The target was an HMA domain-containing protein from Bacillaceae: MAEKTIYVREAVDGKPIQEIENILNQMNGIERVLIDTDDGEVKIEFDEEKVSTDQIISALKQHEFHL

The starting design was an antibody Fv, numbered sequentially along each chain: VH: QVQLQESGPGLVKPSETLSLTCTVSGGSKISGHQPWGWIRQPPGKGLEWIGSIYGAETTYYNPSLKSRVTISVDTSKNQFSLKMNSMTAADTAVYYCARLDAVLTFKGSTFPTFYVKYWGQGTLVTVSS VL: QSALTQPPSVSGAPGQRVAISCTGSSANVGALQDAHWYQQLPRTAPKLLIYGNRYRHSGVPDRFSGSQSGTSASLVITGLQPEDEADYFCQSGDRESQQNVFGTGTKVTVL

Predicted structure:
């Protein structure tokens, strides 16, 4: 089990957050996501045997989020 | 910085309806996807969750209060509201409005977990004849 | 389910360590439901201390820490200060009732 903190510019409003939730919900191995809507901080807890940090970042960038 | 201010009557008669409004200022405007909530605290007692609203229409209510509680959002006024019917003396409490944030879980969960990021100042509502 | 169980009070001298337990069920604290912690100073609104079991809210001193194991969560205050005298509440989601629930509250007294 691993943890990564990223900052997503758009993660300060409910609609972008729902989109992030939908993207990550389709990935195998994501366990928990905590979002701080003050600054777009996104804490991701995941199973590193099932998904990598690079895969998570790529999925968000493919959906036009700014990391 | 987000600021929350409760407004409404401080005194309500038994059997009447309580109507409280929370005005949100100092931050992003209320959108359709932010979670907001109401919590109360009877004098000298603990905190009781009343309910929350997510996505402007999805509500989660305390089951013991569900039959008489409505939470709604007015995005044009940057406000959200609590309506509670059939008030009794047992409902005397400080009522807090709240800005929530969510913990998203992706394993077997159908209920988003919320925590209170920012609390309003609280307003005392007394139910008395 | 009405509330998460906390001790009614704990006390310590300045500089000491105190711990507050929060006991739930498999439907809340232990079932992928996080524990969150709030401090309520006398006659004020509560304030967020810890969210997601262990993350400190901005501005919270690092002498406050949280942890979760099984159906229990714990808030630990090290280096106890006089200003830490307050009521402390845990909170979690409850999957069975589809709501959030607070703990019963703990009064921390600084001797």
């Amino acid at each position: 089990m691993a943890e990564k903190t990223i900052y997503v510019r758009e993660a300060v409003d409910g609609k972008p957050i729902q989109e992030i939730e939908n993207i990550l919900n389709q990935m195998n191995g994501i366990e928990r996501v905590l979002i701080d809507t003050d600054d777009g901080e996104v804490k991701i807890e995941f199973d590193e045997e099932k998904v990598s940090t690079d895969q998570i970042i790529s999925a968000l960038k493919q959906h036009e989020f700014h990391l | 910085q987000v600021q929350l201010q409760e407004s409404g009557p401080g005194l309500v008669k038994p059997s009447e309806t309580l109507s409280l409004t929370c005005t949100v200022s100092g931050g992003s405007k209320i959108s359709g996807h932010q979670p907001w909530g109401w919590i109360r605290q009877p004098p000298g007692k603990g905190l009781e969750w009343i309910g929350s609203i997510y996505g402007a229409e999805t509500t989660y209510y305390n089951p013991s209060l569900k039959s008489r509680v409505t939470i709604s959002v007015d995005t044009s006024k940057n406000q959200f509201s609590l309506k509670m019917n059939s008030m009794t003396a047992a409902d005397t409490a400080v009522y807090y409005c709240a800005r929530l944030d969510a913990v998203l879980t992706f394993k077997g969960s159908t209920f988003p977990t919320f925590y209170v990021k920012y609390w309003g100042q609280g307003t005392l509502v007394t139910v008395s004849s | 389910q009405s509330a998460l169980t906390q001790p009614p009070s704990v006390s310590g001298a300045p500089g000491q360590r105190v711990a507050i337990s929060c006991t739930g069920s498999s439907a809340n604290v232990g079932a992928l439901q996080d524990a969150h912690w709030y401090q309520q100073l006398p006659r004020t609104a509560p304030k967020l201390l810890i969210y997601g079991n262990r993350y400190r809210h901005s501005g919270v001193p690092d002498r406050f820490s949280g942890s979760q194991s099984g159906t229990s969560a714990s808030l630990v205050i090290t280096g106890l200060q006089p200003e830490d005298e307050a009521d402390y509440f845990c909170q979690s989601g409850d999957r069975e009732s589809q709501q959030n629930v607070f703990g019963t509250g703990t009064k921390v007294t600084v001797l």

The target site comprised a helical face from G14 to N25, a strand from E31 to D36, a loop bearing T37 and D38, and further strand residues including E3, K43 and E45. Initially, CDR-H3 paired with the backbone of the E31–D36 strand, CDR-H1 lay near target G14, and the light chain met target E3, R32, L34, K43 and E45. All structures and effects on binding were computed rather than measured.

## Trial 1

Heavy-chain H33Y + F106L + V116I left predicted binding essentially unchanged. In CDR-H1, tyrosine kept the histidine's contacts with target G14 and Q18 and added K15. In CDR-H3, L106 still lay against target L24, N25, I30 and V33, but lost E21 and the backbone hydrogen bond to E31. Position 116 made no lasting contact. The starting design remained the incumbent, the best so far.

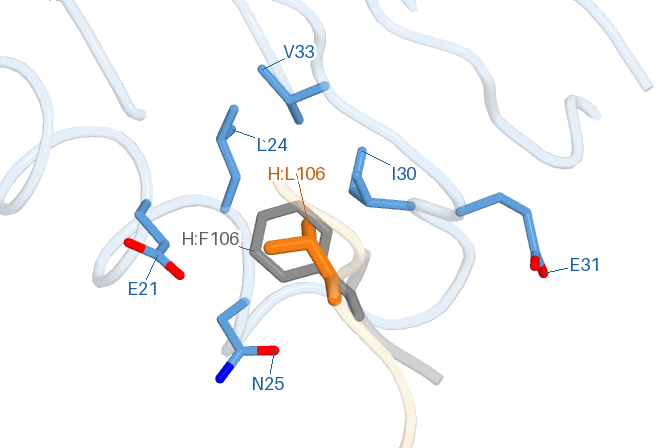
Heavy-chain F106L near target L24, I30 and V33, with the old side chain gray, the new one orange and target residues blue. Dashes in these pictures mark polar contacts in a single prediction; only those that persist from model to model count as bonds in the text.

## Trial 2

With light-chain Q33T + R54K, predicted binding was stronger. Position 33 in CDR-L1, previously without a steady contact, hydrogen-bonded to target R32 through the backbone, and heavy-chain V103 also settled against R32. In CDR-L2, lysine retained the salt bridge to target E3 but not E45. Better engagement of R32 may have outweighed that loss. Both changes were kept.

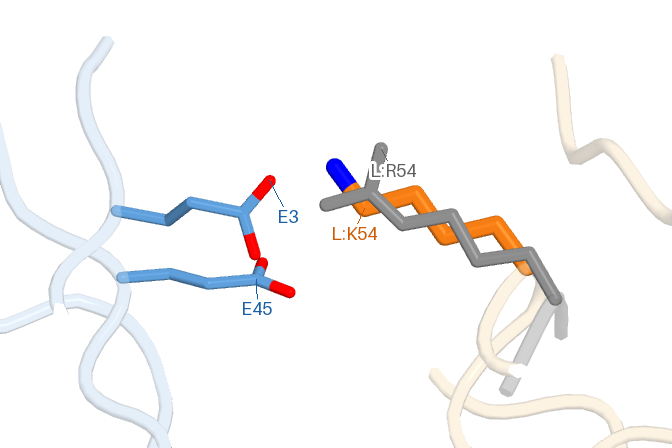
Light-chain R54K beside target E3 and E45.

## Trial 3

Light-chain G52Y + N53P, in CDR-L2, weakened predicted binding. The glycine's backbone hydrogen bond to target R32 gave way to tyrosine packing against R32, L34 and K43, while position 53 stayed peripheral. Light-chain Y51 lost target K43 and Y55 lost E45, suggesting that the added bulk or the proline disturbed the neighbors. The pair was discarded.

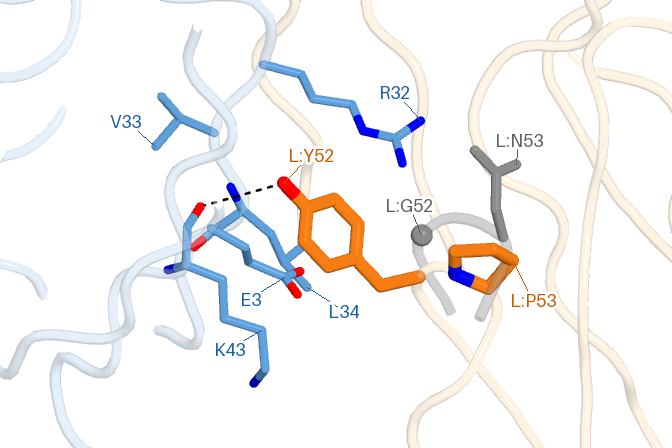
Light-chain G52Y + N53P near target R32, L34 and K43.

## Trial 4

The modelled interface deteriorated sharply under heavy-chain R99N + V103Q plus light-chain G52E, and the variant could not be placed reliably. In CDR-H3, R99 had bonded to target T37 and D38, and V103 had rested against R32 and L34. Losing the positive charge, making the valine polar or crowding the glycine's position beside R32 could each have contributed. The incumbent stood.

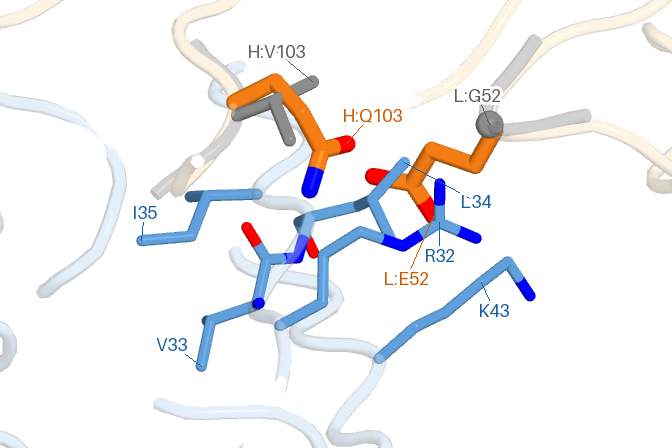
Heavy-chain V103Q and light-chain G52E, laid onto the earlier design's pose, near target R32, L34 and K43.

## Trial 5

Heavy-chain T105I + K107R, both in CDR-H3, made little difference to predicted affinity and were not adopted. Threonine had leaned against target R32, whereas isoleucine only grazed E31 and R32. The arginine brought just a faint contact with target E31, and light-chain T33 lost its bond to R32.

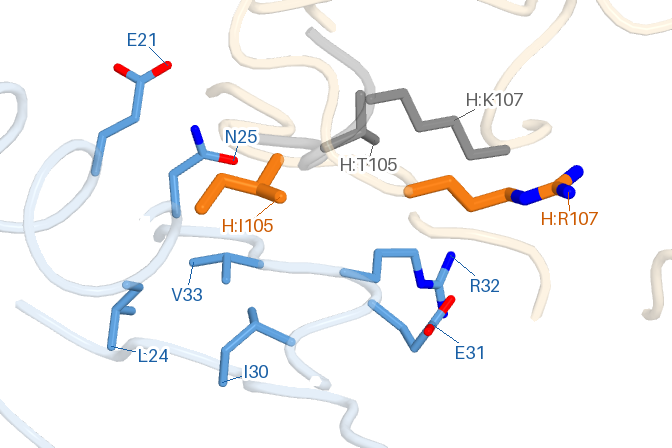
Heavy-chain T105I + K107R beside target E31 and R32.

## Trial 6

Predicted binding was greatly reduced by heavy-chain H33K + F106R plus light-chain Y55K, which yielded no dependable arrangement of the complex. H33 had met target D13 and G14, F106 had covered L24, I30 and V33, and Y55 had hydrogen-bonded to E3 and E45. Although the site was acidic, flexible cations were probably poor substitutes for these rings, particularly over the nonpolar patch. None was kept.

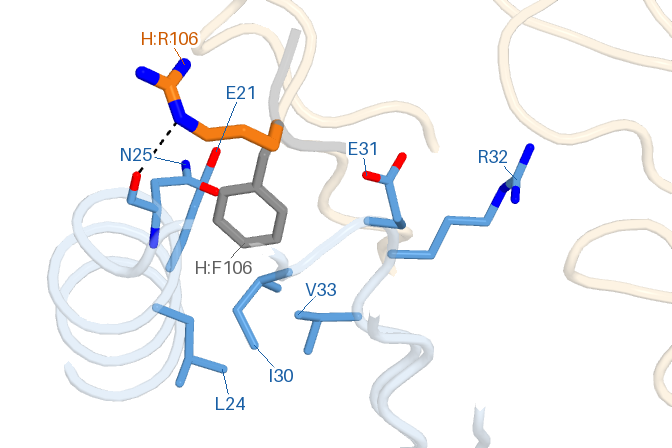
Heavy-chain F106R with target L24, I30 and V33.

## Trial 7

Heavy-chain H33Y + T105I + P112Y improved the modelled interface and became the incumbent. Y33 lay against target G14 and K15, giving up D13 and a backbone bond to G14, while I105 maintained contact with R32. In CDR-H3, where proline had made no steady contact, Y112 rested on target E21 and hydrogen-bonded to it. Heavy-chain T110 also bonded to target N25, and F106 to the E31 backbone. H33Y and T105I had each appeared in neutral trials, which pointed to P112Y without isolating it.

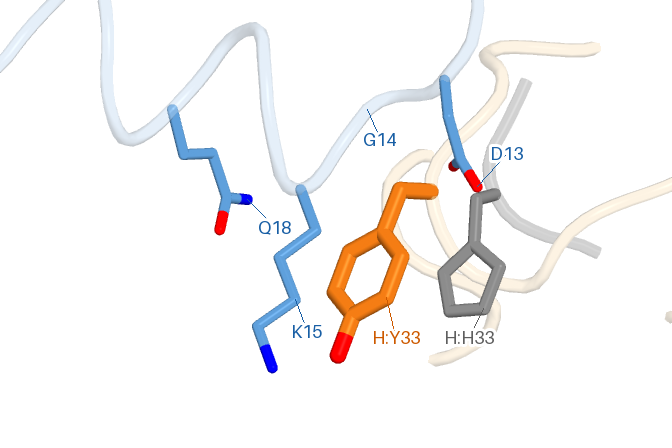
Heavy-chain H33Y among target D13, G14, K15 and Q18.

## Trial 8

For heavy-chain F106H plus light-chain Y51E + Y55H, predicted affinity was much lower, and the set was rejected. H106 kept the backbone pairing but withdrew from target L24, N25 and V33. In the framework, E51 traded packing against target L34 for a salt bridge to K43, at the price of lying near acidic D36 and E41. H55 lost target L34 and E45. Reduced nonpolar cover and charge repulsion were both plausible causes.

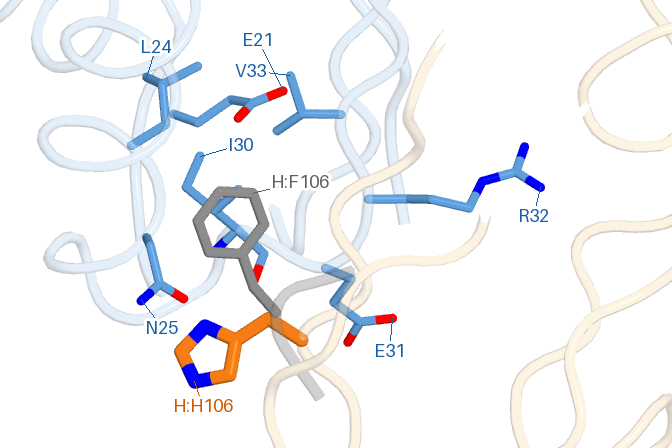
Heavy-chain F106H with target L24, N25, I30, E31 and V33.

## Trial 9

Heavy-chain Q34H plus light-chain E96S reduced predicted binding and were dropped. In CDR-H1, histidine turned a marginal contact with target T37 into packing and a hydrogen bond, but heavy-chain L104 lost its packing against target V33. Position 96 in CDR-L3 had no steady contact in either form. The contacts did not clearly explain the decline.

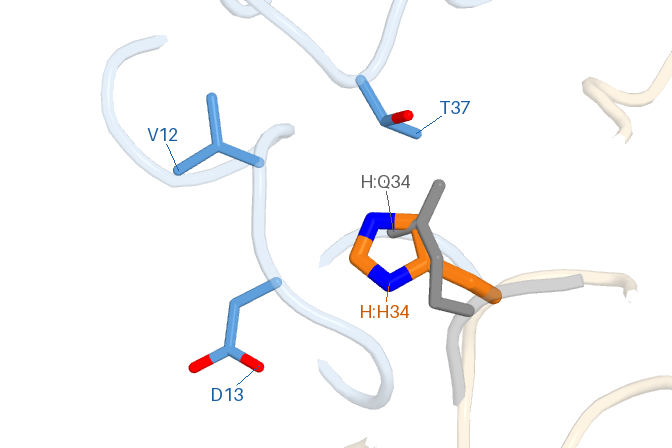
Heavy-chain Q34H near target V12, D13 and T37.

## Trial 10

After heavy-chain I105L plus light-chain G52K, predicted binding was far weaker, with no trustworthy placement on the target. Both original residues had contacted target R32. The leucine was a conservative change, whereas the lysine put bulk and positive charge near that arginine. Since tyrosine and glutamate at 52 had also accompanied losses, this position probably needed glycine's small size or backbone freedom. The incumbent was retained.

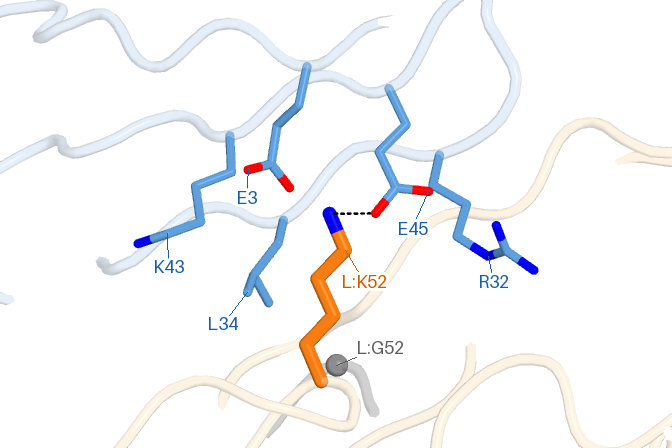
Light-chain G52K near target R32, L34 and K43.

## Trial 11

Heavy-chain Q34R + Y54Q lowered predicted affinity and were not carried forward. Arginine hydrogen-bonded to target T37, which glutamine had only brushed. In CDR-H2, removing the tyrosine ended light contacts with target G14, I17 and Q18, and heavy-chain Y33 shifted from target K15 toward I17 and E21. The ring at 54 may have supported the fit against the helix.

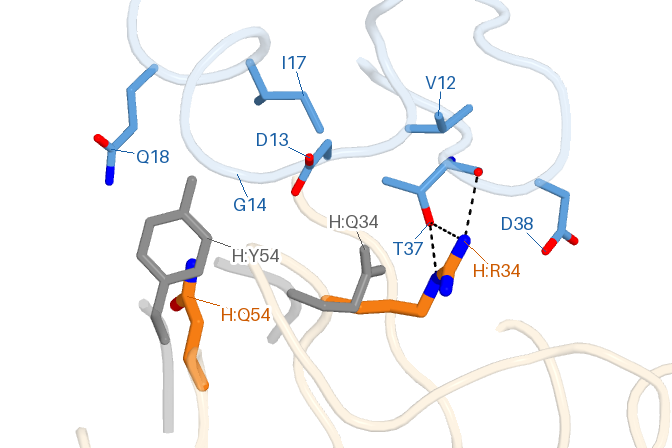
Heavy-chain Q34R + Y54Q with target G14, I17, Q18 and T37.

## Trial 12

The modelled interface improved greatly with heavy-chain D101E + F106L, and both CDR-H3 changes were kept. The longer E101 preserved the hydrogen bonds to target T37 and added packing against it, despite lying near acidic D36 and now D38. L106 relinquished target L24 and V33 but retained N25, I30 and the E31 backbone bond, and heavy-chain K107 now paired with that backbone too. Elsewhere, heavy-chain R99, L104 and T110 each lost some contact. Extended strand pairing and a closer fit at T37 may have driven the gain, though neither change was tested alone.

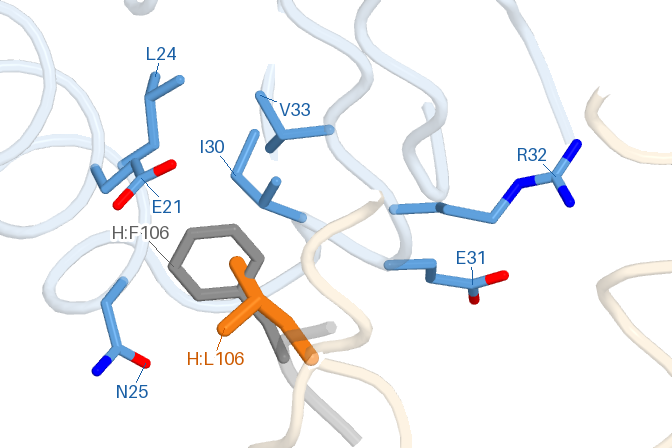
Heavy-chain F106L with target N25, I30 and E31.

## Trial 13

Predicted binding was weaker with heavy-chain Q34H + A102R + K107R, so the incumbent stayed. Q34 had by now formed a hydrogen bond to target T37, which histidine lost. In CDR-H3, R102 replaced a faint contact with target I35 by a salt bridge to E21, and R107 reproduced the lysine's contacts with E31. The new salt bridge was evidently insufficient to offset whatever the other changes cost.

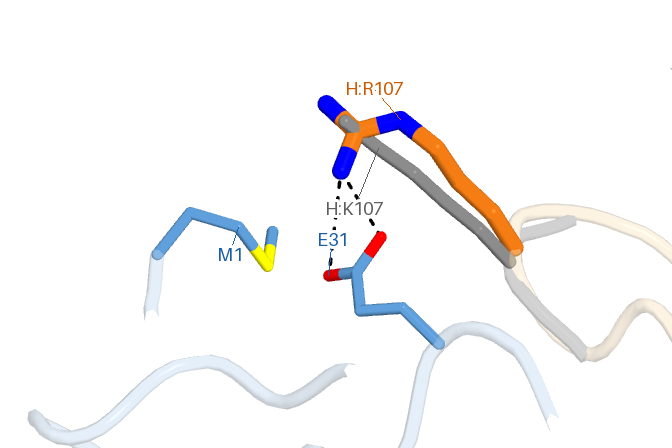
Heavy-chain K107R beside target M1 and E31.

## Trial 14

Heavy-chain Q34H + A102R + T110P left predicted affinity about level and were not adopted. R102 again bridged to target E21, but this time H34 preserved the hydrogen bond to T37. Proline at 110 in CDR-H3, like threonine, only skimmed target N25. The contrast with trial 13 could have reflected the retained T37 bond, the restored K107 or the proline.

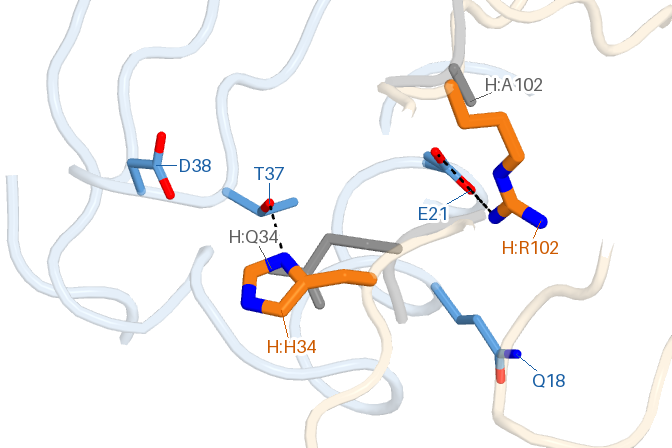
Heavy-chain Q34H + A102R with target Q18, E21, T37 and D38.

## Trial 15

A large deterioration of the modelled interface followed heavy-chain L104F + L106A + Y112I, all in CDR-H3. F104 extended its contacts from target E21 and V33 to I17 and I35, but A106 lost N25, and I112 gave up the hydrogen bond and most contact with E21. Backbone pairing survived, suggesting that it could not compensate for the smaller side chains, or that the phenylalanine fitted poorly. The set was discarded.

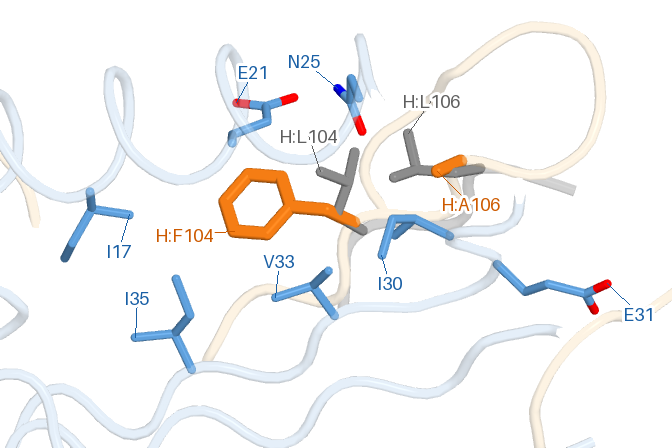
Heavy-chain L104F + L106A with target I17, E21, N25, V33 and I35.

## Trial 16

With heavy-chain E101Y + I105L + Y118N in CDR-H3, predicted binding was reduced, and the incumbent held. Y101 removed the like-charge pairing and hydrogen-bonded to target D36, T37 and D38, while L105 still met R32. However, N118 lost the tyrosine's bond to target D38, heavy-chain K117 lost its salt bridge there, and K107 no longer paired with target E31. These losses apparently outweighed the relief of repulsion.

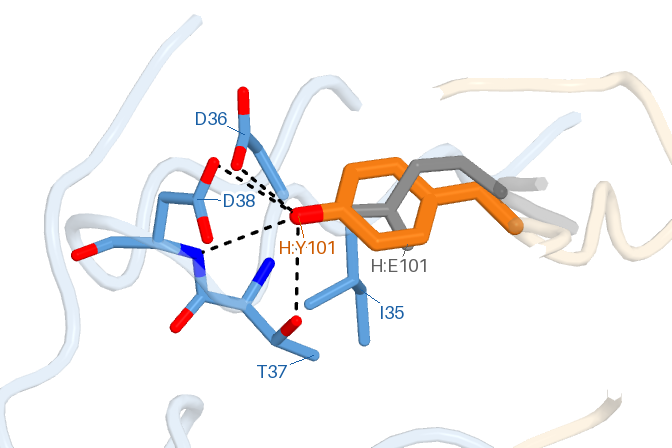
Heavy-chain E101Y beside target I35, D36, T37 and D38.

## The best design and the target's preferences

The best design came from trial 12 and carried heavy-chain H33Y + D101E + T105I + F106L + P112Y and light-chain Q33T + R54K. Its interface was modelled with confidence, and its predicted binding was far stronger than at the start: VH: QVQLQESGPGLVKPSETLSLTCTVSGGSKISGYQPWGWIRQPPGKGLEWIGSIYGAETTYYNPSLKSRVTISVDTSKNQFSLKMNSMTAADTAVYYCARLEAVLILKGSTFYTFYVKYWGQGTLVTVSS VL: QSALTQPPSVSGAPGQRVAISCTGSSANVGALTDAHWYQQLPRTAPKLLIYGNKYRHSGVPDRFSGSQSGTSASLVITGLQPEDEADYFCQSGDRESQQNVFGTGTKVTVL

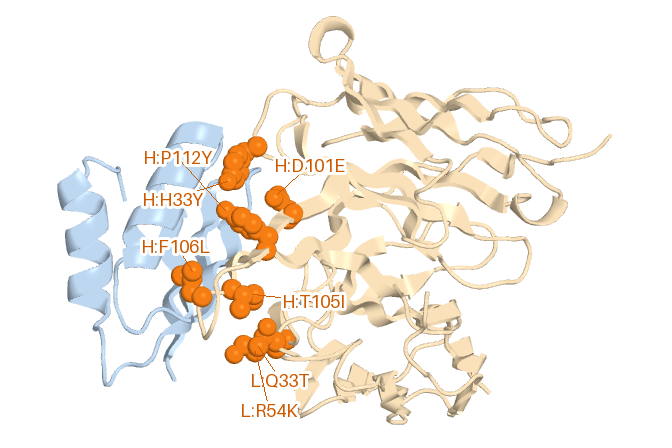
The final complex, with the target pale blue, the binder pale orange and side chains that differ from the start as orange spheres.

The predictions favored a CDR-H3 that paired with the target's backbone at V33 and E31, through heavy-chain L104, L106 and K107. Around this pairing they favored nonpolar heavy-chain side chains: V103 and I105 against target R32, and leucine or phenylalanine at 106 over I30. Tyrosines at heavy-chain 33 and 112 covered the helix, the latter hydrogen-bonding to target E21.

At the target's D36–D38 segment, the preferred arrangement had heavy-chain R99 and K117 supplying positive charge, with Q34, E101 and Y118 providing hydrogen bonds. On the light chain, it had D34 opposite target R32, K54 opposite E3, glycine at 52, and Y51 and Y55 covering L34 and K43.

Although the changes were always tested in groups, the predictions argued against replacing light-chain G52 or those two tyrosines, putting a polar or very small residue at heavy-chain 106, and trading established packing or hydrogen bonds for additional charge.